# Mutations of a helical minibinder against a Cyanophyceae glutathione S-transferase

Target sequence: MNQLATNRLITIAVSHYCEKVRWALEWLKIPYVEECHVPIFHRLTTRRYGGKSVPILITPTGVFKDSTDILHHLDATSQAPQHLYPIDPNQRQEVEQLEELFDSKLGVHIRLWGYQYRGLDNREAMREMWCEDAPRFEKIGFEFAFPLMSRIVQRVYKVSAANAASSLQEIKQIFALVAERLTDDKHGYLVGDSFSAADLTFAALAAPILRPKNHRATKFLRREIAPQMAEVVLELRQTKAGKYALRQYREHR

Starting binder sequence (85 residues): MEKKFKKFPKLLEKLVDKAVKIVNSDDGDDDEDFDEFDELLVDVLDYFVFAVDSASKKNRKKVTFKLFSFFKVYLEKLLKKLKKN

The two are predicted to dock like this:
Amino acid sequence: MNQLATNRLITIAVSHYCEKVRWALEWLKIPYVEECHVPIFHRLTTRRYGGKSVPILITPTGVFKDSTDILHHLDATSQAPQHLYPIDPNQRQEVEQLEELFDSKLGVHIRLWGYQYRGLDNREAMREMWCEDAPRFEKIGFEFAFPLMSRIVQRVYKVSAANAASSLQEIKQIFALVAERLTDDKHGYLVGDSFSAADLTFAALAAPILRPKNHRATKFLRREIAPQMAEVVLELRQTKAGKYALRQYREHR
Amino acid sequence: MEKKFKKFPKLLEKLVDKAVKIVNSDDGDDDEDFDEFDELLVDVLDYFVFAVDSASKKNRKKVTFKLFSFFKVYLEKLLKKLKKN
């Protein structure tokens, strides 16, 4: 009767921070059920669990409300033979430092850049991004509230052409840092000789600008991207860091 | 339903006023405004869910559309008034 309780992952389908957690769950072979929400309307659910943002992981033993905290919990409690965080303390510290850099910088800049070029004022584009697998109540709410939602999101994330250009430069600097750490982009990892949370986090958070073929979002983001966005995607896919991230998707996702 | 909606117009007005302030202000300066908006948002959404859940199953879609239609009209009126001065 109560032998197994289901892990529940609260998300926004398009969120690259949620993709980070999806990847970790699936890589560690941990079963879960995903519950998707529309941005802003997601607050109705997240407040029940004491959070303001997604992802949130609800488990039989607790509620975890940050992608990095979730990954640590999964790794510590997993029975899988592989680990996201190395046992060696120095390597673990390197992984955690890189993960924090990517969470605080890469993920933020990718989101800003992505919103600018997909167009916050484009209802059809935002419906595609925001409403995937979400409850009917929230999809109805989106249709009525979209103009306000668009403006609020623009202000919250400071989306502008100038900021998007600055964010792209920050993204390229992080790609260069990653390239310098990789001695062999065909076989290497960011820390040590195996896949870790550092590799997972970089690849997942960069995915919107790299567009890996096996990414979940390819199943619902069907609108053609603007030529300017496509040009950046093609450029970054050809970099050492881009090829490395695409390899992580091919080999570990 | 009548009793529960007496407070809703004022709550909705507060939410919309805060949203308009956020939209019309310079970016990045008002974390208090975003926090207050979030609190008001949750309160408004709670009223929406309560109203929808209180309706019969056959009326839930209709009630949902009416609530969001009222919100949209109210927001548009407020934005027009604030833009004029």

The site on the glutathione S-transferase was largely helical. Its hydrophobic surface included I40, F41, L44, F137, I140, F144, P147, L148, I152 and V156, alongside the basic residues R43, R47, K52, R136, R151 and R155. The binder met it with three helices. All structures and outcomes described here were computed, and none was checked by experiment.

Each trial was compared with the parent, the best design up to that point. Mutations always refer to the binder.

## Trial 1: V23Y + F65K

V23, in helix 1, lay against target R151 and made a backbone hydrogen bond to R155. F65, in helix 3, covered target I140 and F144. The pair was predicted to be damaging. The variant could not be placed reliably on the target, so its contacts were unknown. Crowding by tyrosine or a charge beside nonpolar residues could have contributed.

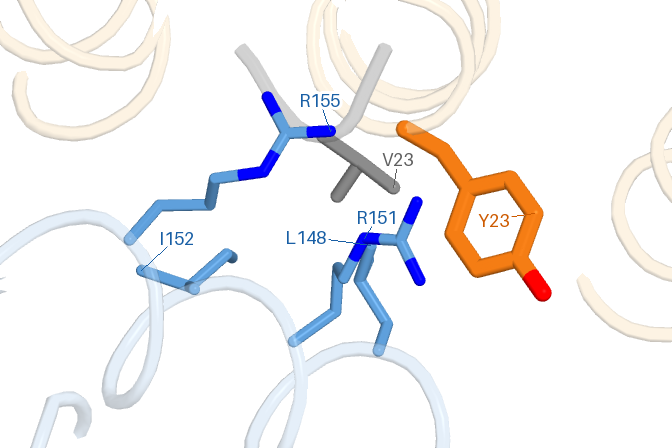
V23Y near target L148, R151, I152 and R155, with the old side chain gray, the new one orange and target residues blue. Each close-up shows one of several predicted models, with close polar atoms joined by dashes; the text goes by what most predictions agree on, which may be fewer bonds.

## Trial 2: V23L + D46E + F65I

V23 and F65 had the contacts just described, while D46, in helix 2, only grazed target L44. Predicted affinity increased, and this variant became the parent. L23 kept the valine's contacts and added side-chain packing with target I152 and R155. E46 formed a salt bridge with target R47, as did binder E39. I65 touched only I140, and binder A19 loosened from target L148. The longer reach of leucine and glutamate plausibly helped, although no mutation was isolated.

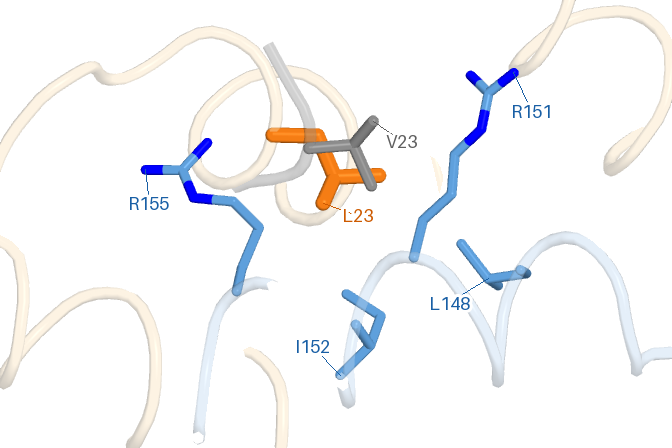
V23L beside target L148, R151, I152 and R155.

## Trial 3: F71M + L75F + L82M

In helix 3, F71 brushed target A145, and L75 rested on A145 and L148. L82, in the following loop, had marginal contact with target R151. The set was predicted to be tolerated, and the parent was retained. M71 met target F144, F75 shifted to F144 and P147, and M82 settled against R151. Binder T64 lost target F137 and I140, suggesting that hydrophobic contact had been redistributed without a net gain.

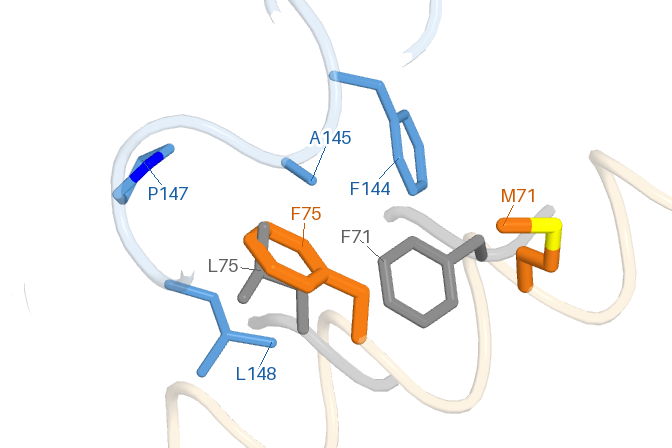
L75F and F71M with target F144, A145, P147 and L148.

## Trial 4: F37Y + L79A

F37, in helix 2, contacted target I152, and L79, in helix 3, skimmed target P147 and R151. The variant ranked about level with the parent and was not kept. Y37 preserved the ring contact with I152, whereas A79 had no stable partner. The leucine had probably contributed little.

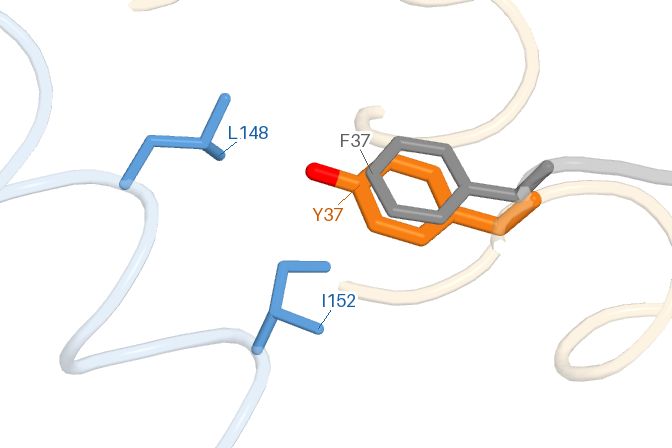
F37Y near target L148 and I152.

## Trial 5: F68Y

F68, in helix 3, sat among target F41, F137, I140, G141 and F144. Adding a hydroxyl was predicted to be harmless but brought no advantage, so the parent stood. Y68 hydrogen-bonded to the F137 backbone and kept the other contacts except F41. Binder K61 also came close to the like-charged target R136. These costs may have offset the new bond.

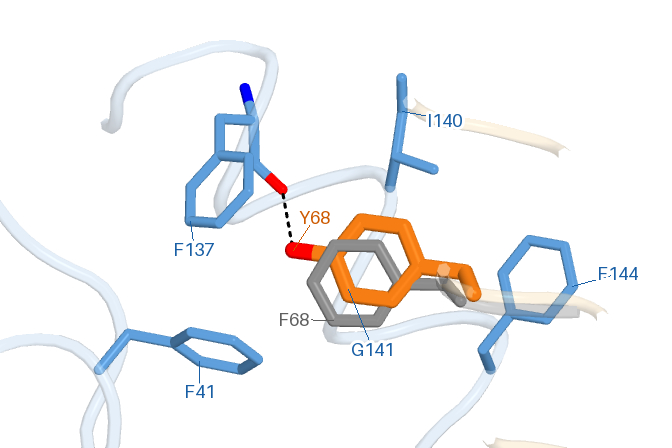
F68Y among target F41, F137, I140, G141 and F144.

## Trial 6: F37A + I65K

F37 touched target I152, and I65 touched target I140. Predicted affinity was essentially unchanged, and neither mutation was retained. Both positions lost steady contact, but the binder's C-terminal end gained some, with L79 meeting target L148, and K83 and N85 hydrogen-bonding to target R151 and Q154. This may have compensated. The tolerance of K65 also made V23Y the likelier problem in trial 1, although the backgrounds differed.

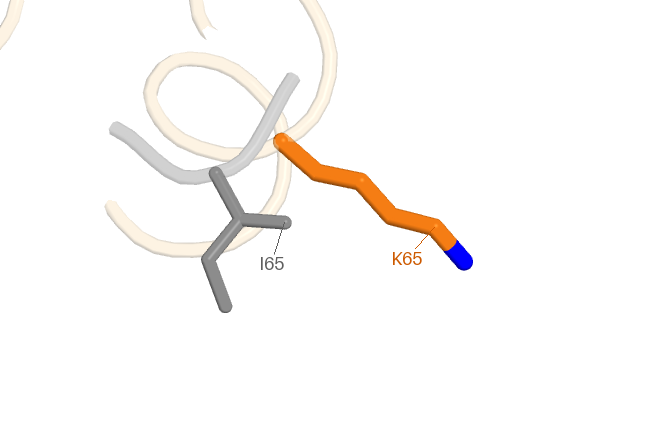
I65K, with the old binder superposed on the new pose and no target residue near enough to be drawn.

## Trial 7: D26S + D27E + F34L

Loop residues D26 and D27 lay at the fringe of target R155, and F34, in helix 2, leaned on target V156. The combination was predicted to be neutral, leaving the parent in place. S26 and E27 stayed peripheral, and L34 only just reached V156. Binder S25 gained a hydrogen bond to R155 as L23 lost one. This edge of the interface appeared permissive.

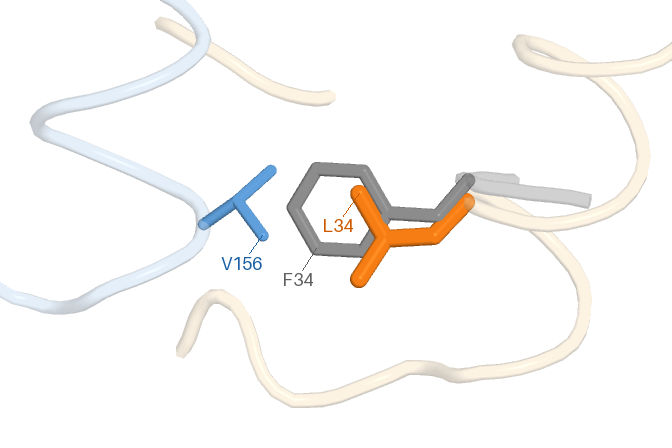
F34L next to target V156.

## Trial 8: I65V

I65 lay against target I140. Shortening it left the ranking much the same, and isoleucine was kept. V65 touched both I140 and F144, so a smaller branched side chain apparently served equally well.

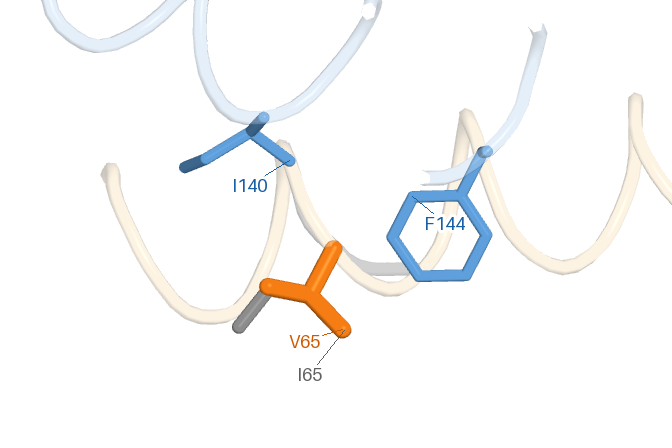
I65V beside target I140 and F144.

## Trial 9: D38M + D43F + F68L

In helix 2, D38 lay along target R43 and formed a salt bridge with it, while D43 paired with target R47. F68 occupied the patch between target F41 and F144. These mutations were predicted to be severely damaging and were discarded. No dependable binding arrangement emerged. Removing acidic partners of the arginines and shrinking the central aromatic residue were both plausible causes, and could not be separated.

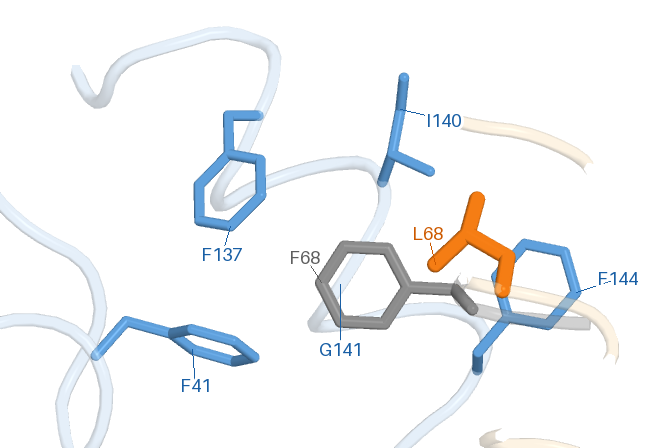
F68L with target F41, F137, I140, G141 and F144, the variant superposed on the parent's pose.

## Trial 10: F34Y + E46M + L75N

F34 contacted target V156, E46 paired with target R47, and L75 contacted target A145 and L148. The variant ranked lower, so the parent continued. Y34 retained V156, but M46 lost the salt bridge and merely grazed target L44. N75 still touched L148 and hydrogen-bonded to the backbone of target F144. That bond probably did not repay the lost charge pair and the introduction of an amide onto a nonpolar surface.

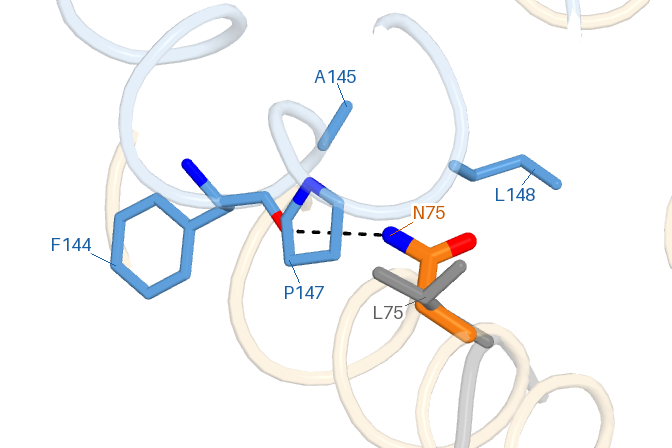
L75N near target F144, A145, P147 and L148.

## Trial 11: L79F

L79 made only glancing contact with target P147 and R151. Phenylalanine here was predicted to be advantageous, and the variant became the parent. F79 packed against P147, with no other change in contacts. The larger ring probably closed a gap that neither leucine nor alanine had filled, and aromatic rings generally sit well against proline.

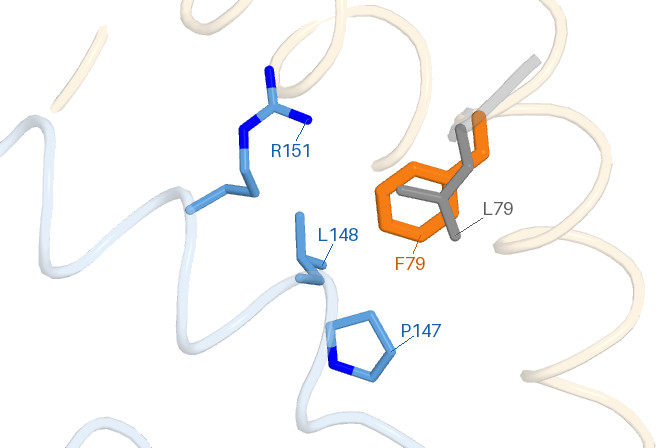
L79F with target P147, L148 and R151.

## Trial 12: A19L + D43F + L75T

A19, in helix 1, was just within reach of target L148, which L75 contacted directly. D43 formed a salt bridge with target R47. Predicted affinity decreased, and the set was dropped. L19 gained target L148 and I152, but F43 found no steady partner, and T75 moved to target P147. Binder L23 also lost I152. The missing salt bridge and the smaller, more polar residue at 75 may have outweighed the added packing.

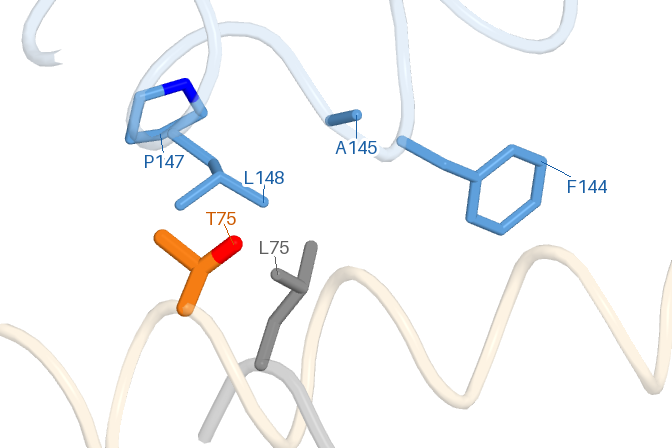
L75T beside target F144, A145, P147 and L148.

## Trial 13: V42T

V42, in helix 2, lay against target R43 and R47. Threonine was predicted to be tolerated without benefit and was not adopted. T42 kept both contacts, suggesting that its valine-like shape sufficed and that a hydroxyl was acceptable beside arginines.

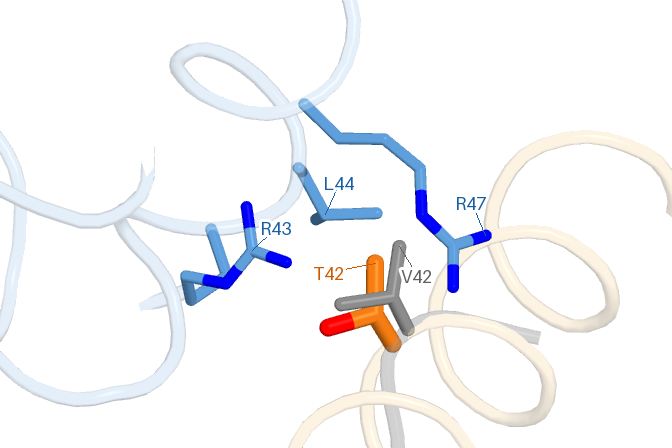
V42T near target R43, L44 and R47.

## Trial 14: L41A + K61L

L41, in helix 2, contacted target I40, while K61, in helix 3, sat at the margin of target R136 and I140. Together the mutations were predicted to be helpful, giving a new parent. A41 made no steady contact, and L61 lay against R136. Binder I22 gained target I152, and F37 gained target L148. Leucine may have removed charge repulsion while covering the arginine's aliphatic stem, and alanine may have let the helices settle differently. Neither was tried alone.

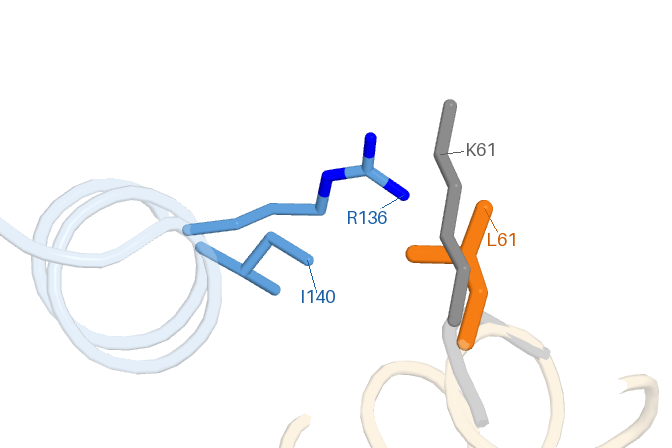
K61L with target R136 and I140.

## Trial 15: D35E + F37S + L75D

D35, in helix 2, formed a salt bridge with target K52. F37 covered target L148 and I152, and L75 also touched L148. The variant ranked far lower and was not kept. Its position on the target was too uncertain to assign contacts. D35E conserved charge and F37A had been tolerated in an earlier combination, so a carboxylate beside L148 was the leading suspect, possibly compounded by the polar S37.

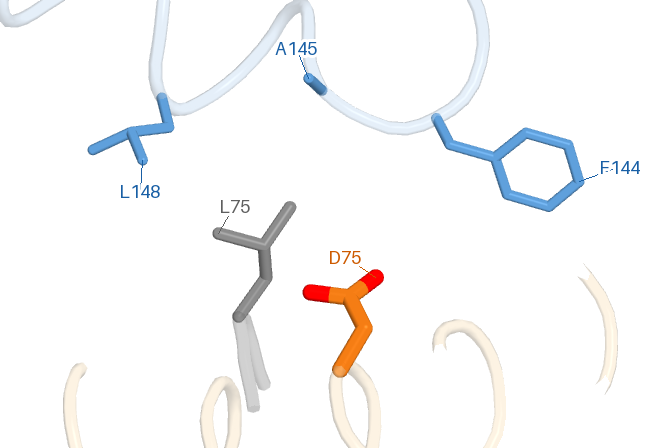
L75D near target F144, A145 and L148, the variant superposed on the parent's pose.

## Final design: V23L + L41A + D46E + K61L + F65I + L79F

The best design came from trial 14. It ranked far higher than the starting binder, and its interface was predicted with confidence.

Final sequence: MEKKFKKFPKLLEKLVDKAVKILNSDDGDDDEDFDEFDELAVDVLEYFVFAVDSASKKNRLKVTIKLFSFFKVYLEKLFKKLKKN

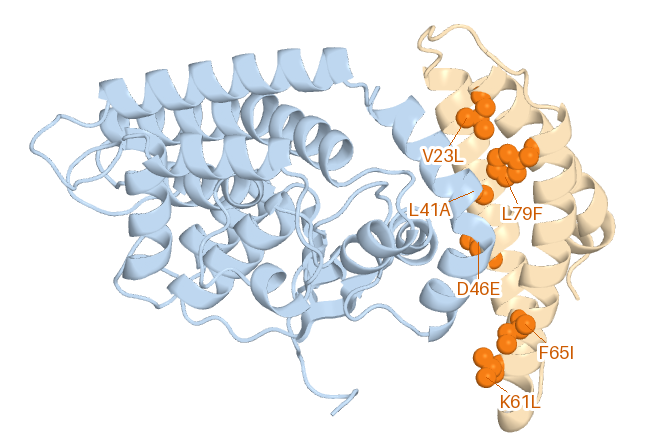
The final complex, with the target pale blue, the binder pale orange and side chains that differ from the start as orange spheres.

## What the target favored

The predictions favored a hydrophobic binder face bordered by acidic residues. Binder F68 sat centrally among target F41, F137, G141 and F144, where tyrosine was also accepted. Binder L45, F48 and V49 extended this nonpolar surface over target F41, L44 and F137. Further along, the favored design placed leucine at 23 against target R151 and I152, leucine at 75 against L148, and phenylalanine at 79 against P147. Of the improvements, only L79F was isolated.

The target's basic residues were matched by binder D35 at K52, D38 and E39 at R43, and E39, D43 and E46 at R47. Beside target R136, the best design carried leucine at 61 in place of lysine. Binder positions 34, 37, 42 and 65 allowed some variation.

The predictions argued against replacing the acids at 38, 43 or 46 with hydrophobic residues, placing polar or charged residues at 75, putting tyrosine at 23, or giving up the ring at 68. Each of these cautions rested on combined mutations, so the individual costs remained uncertain.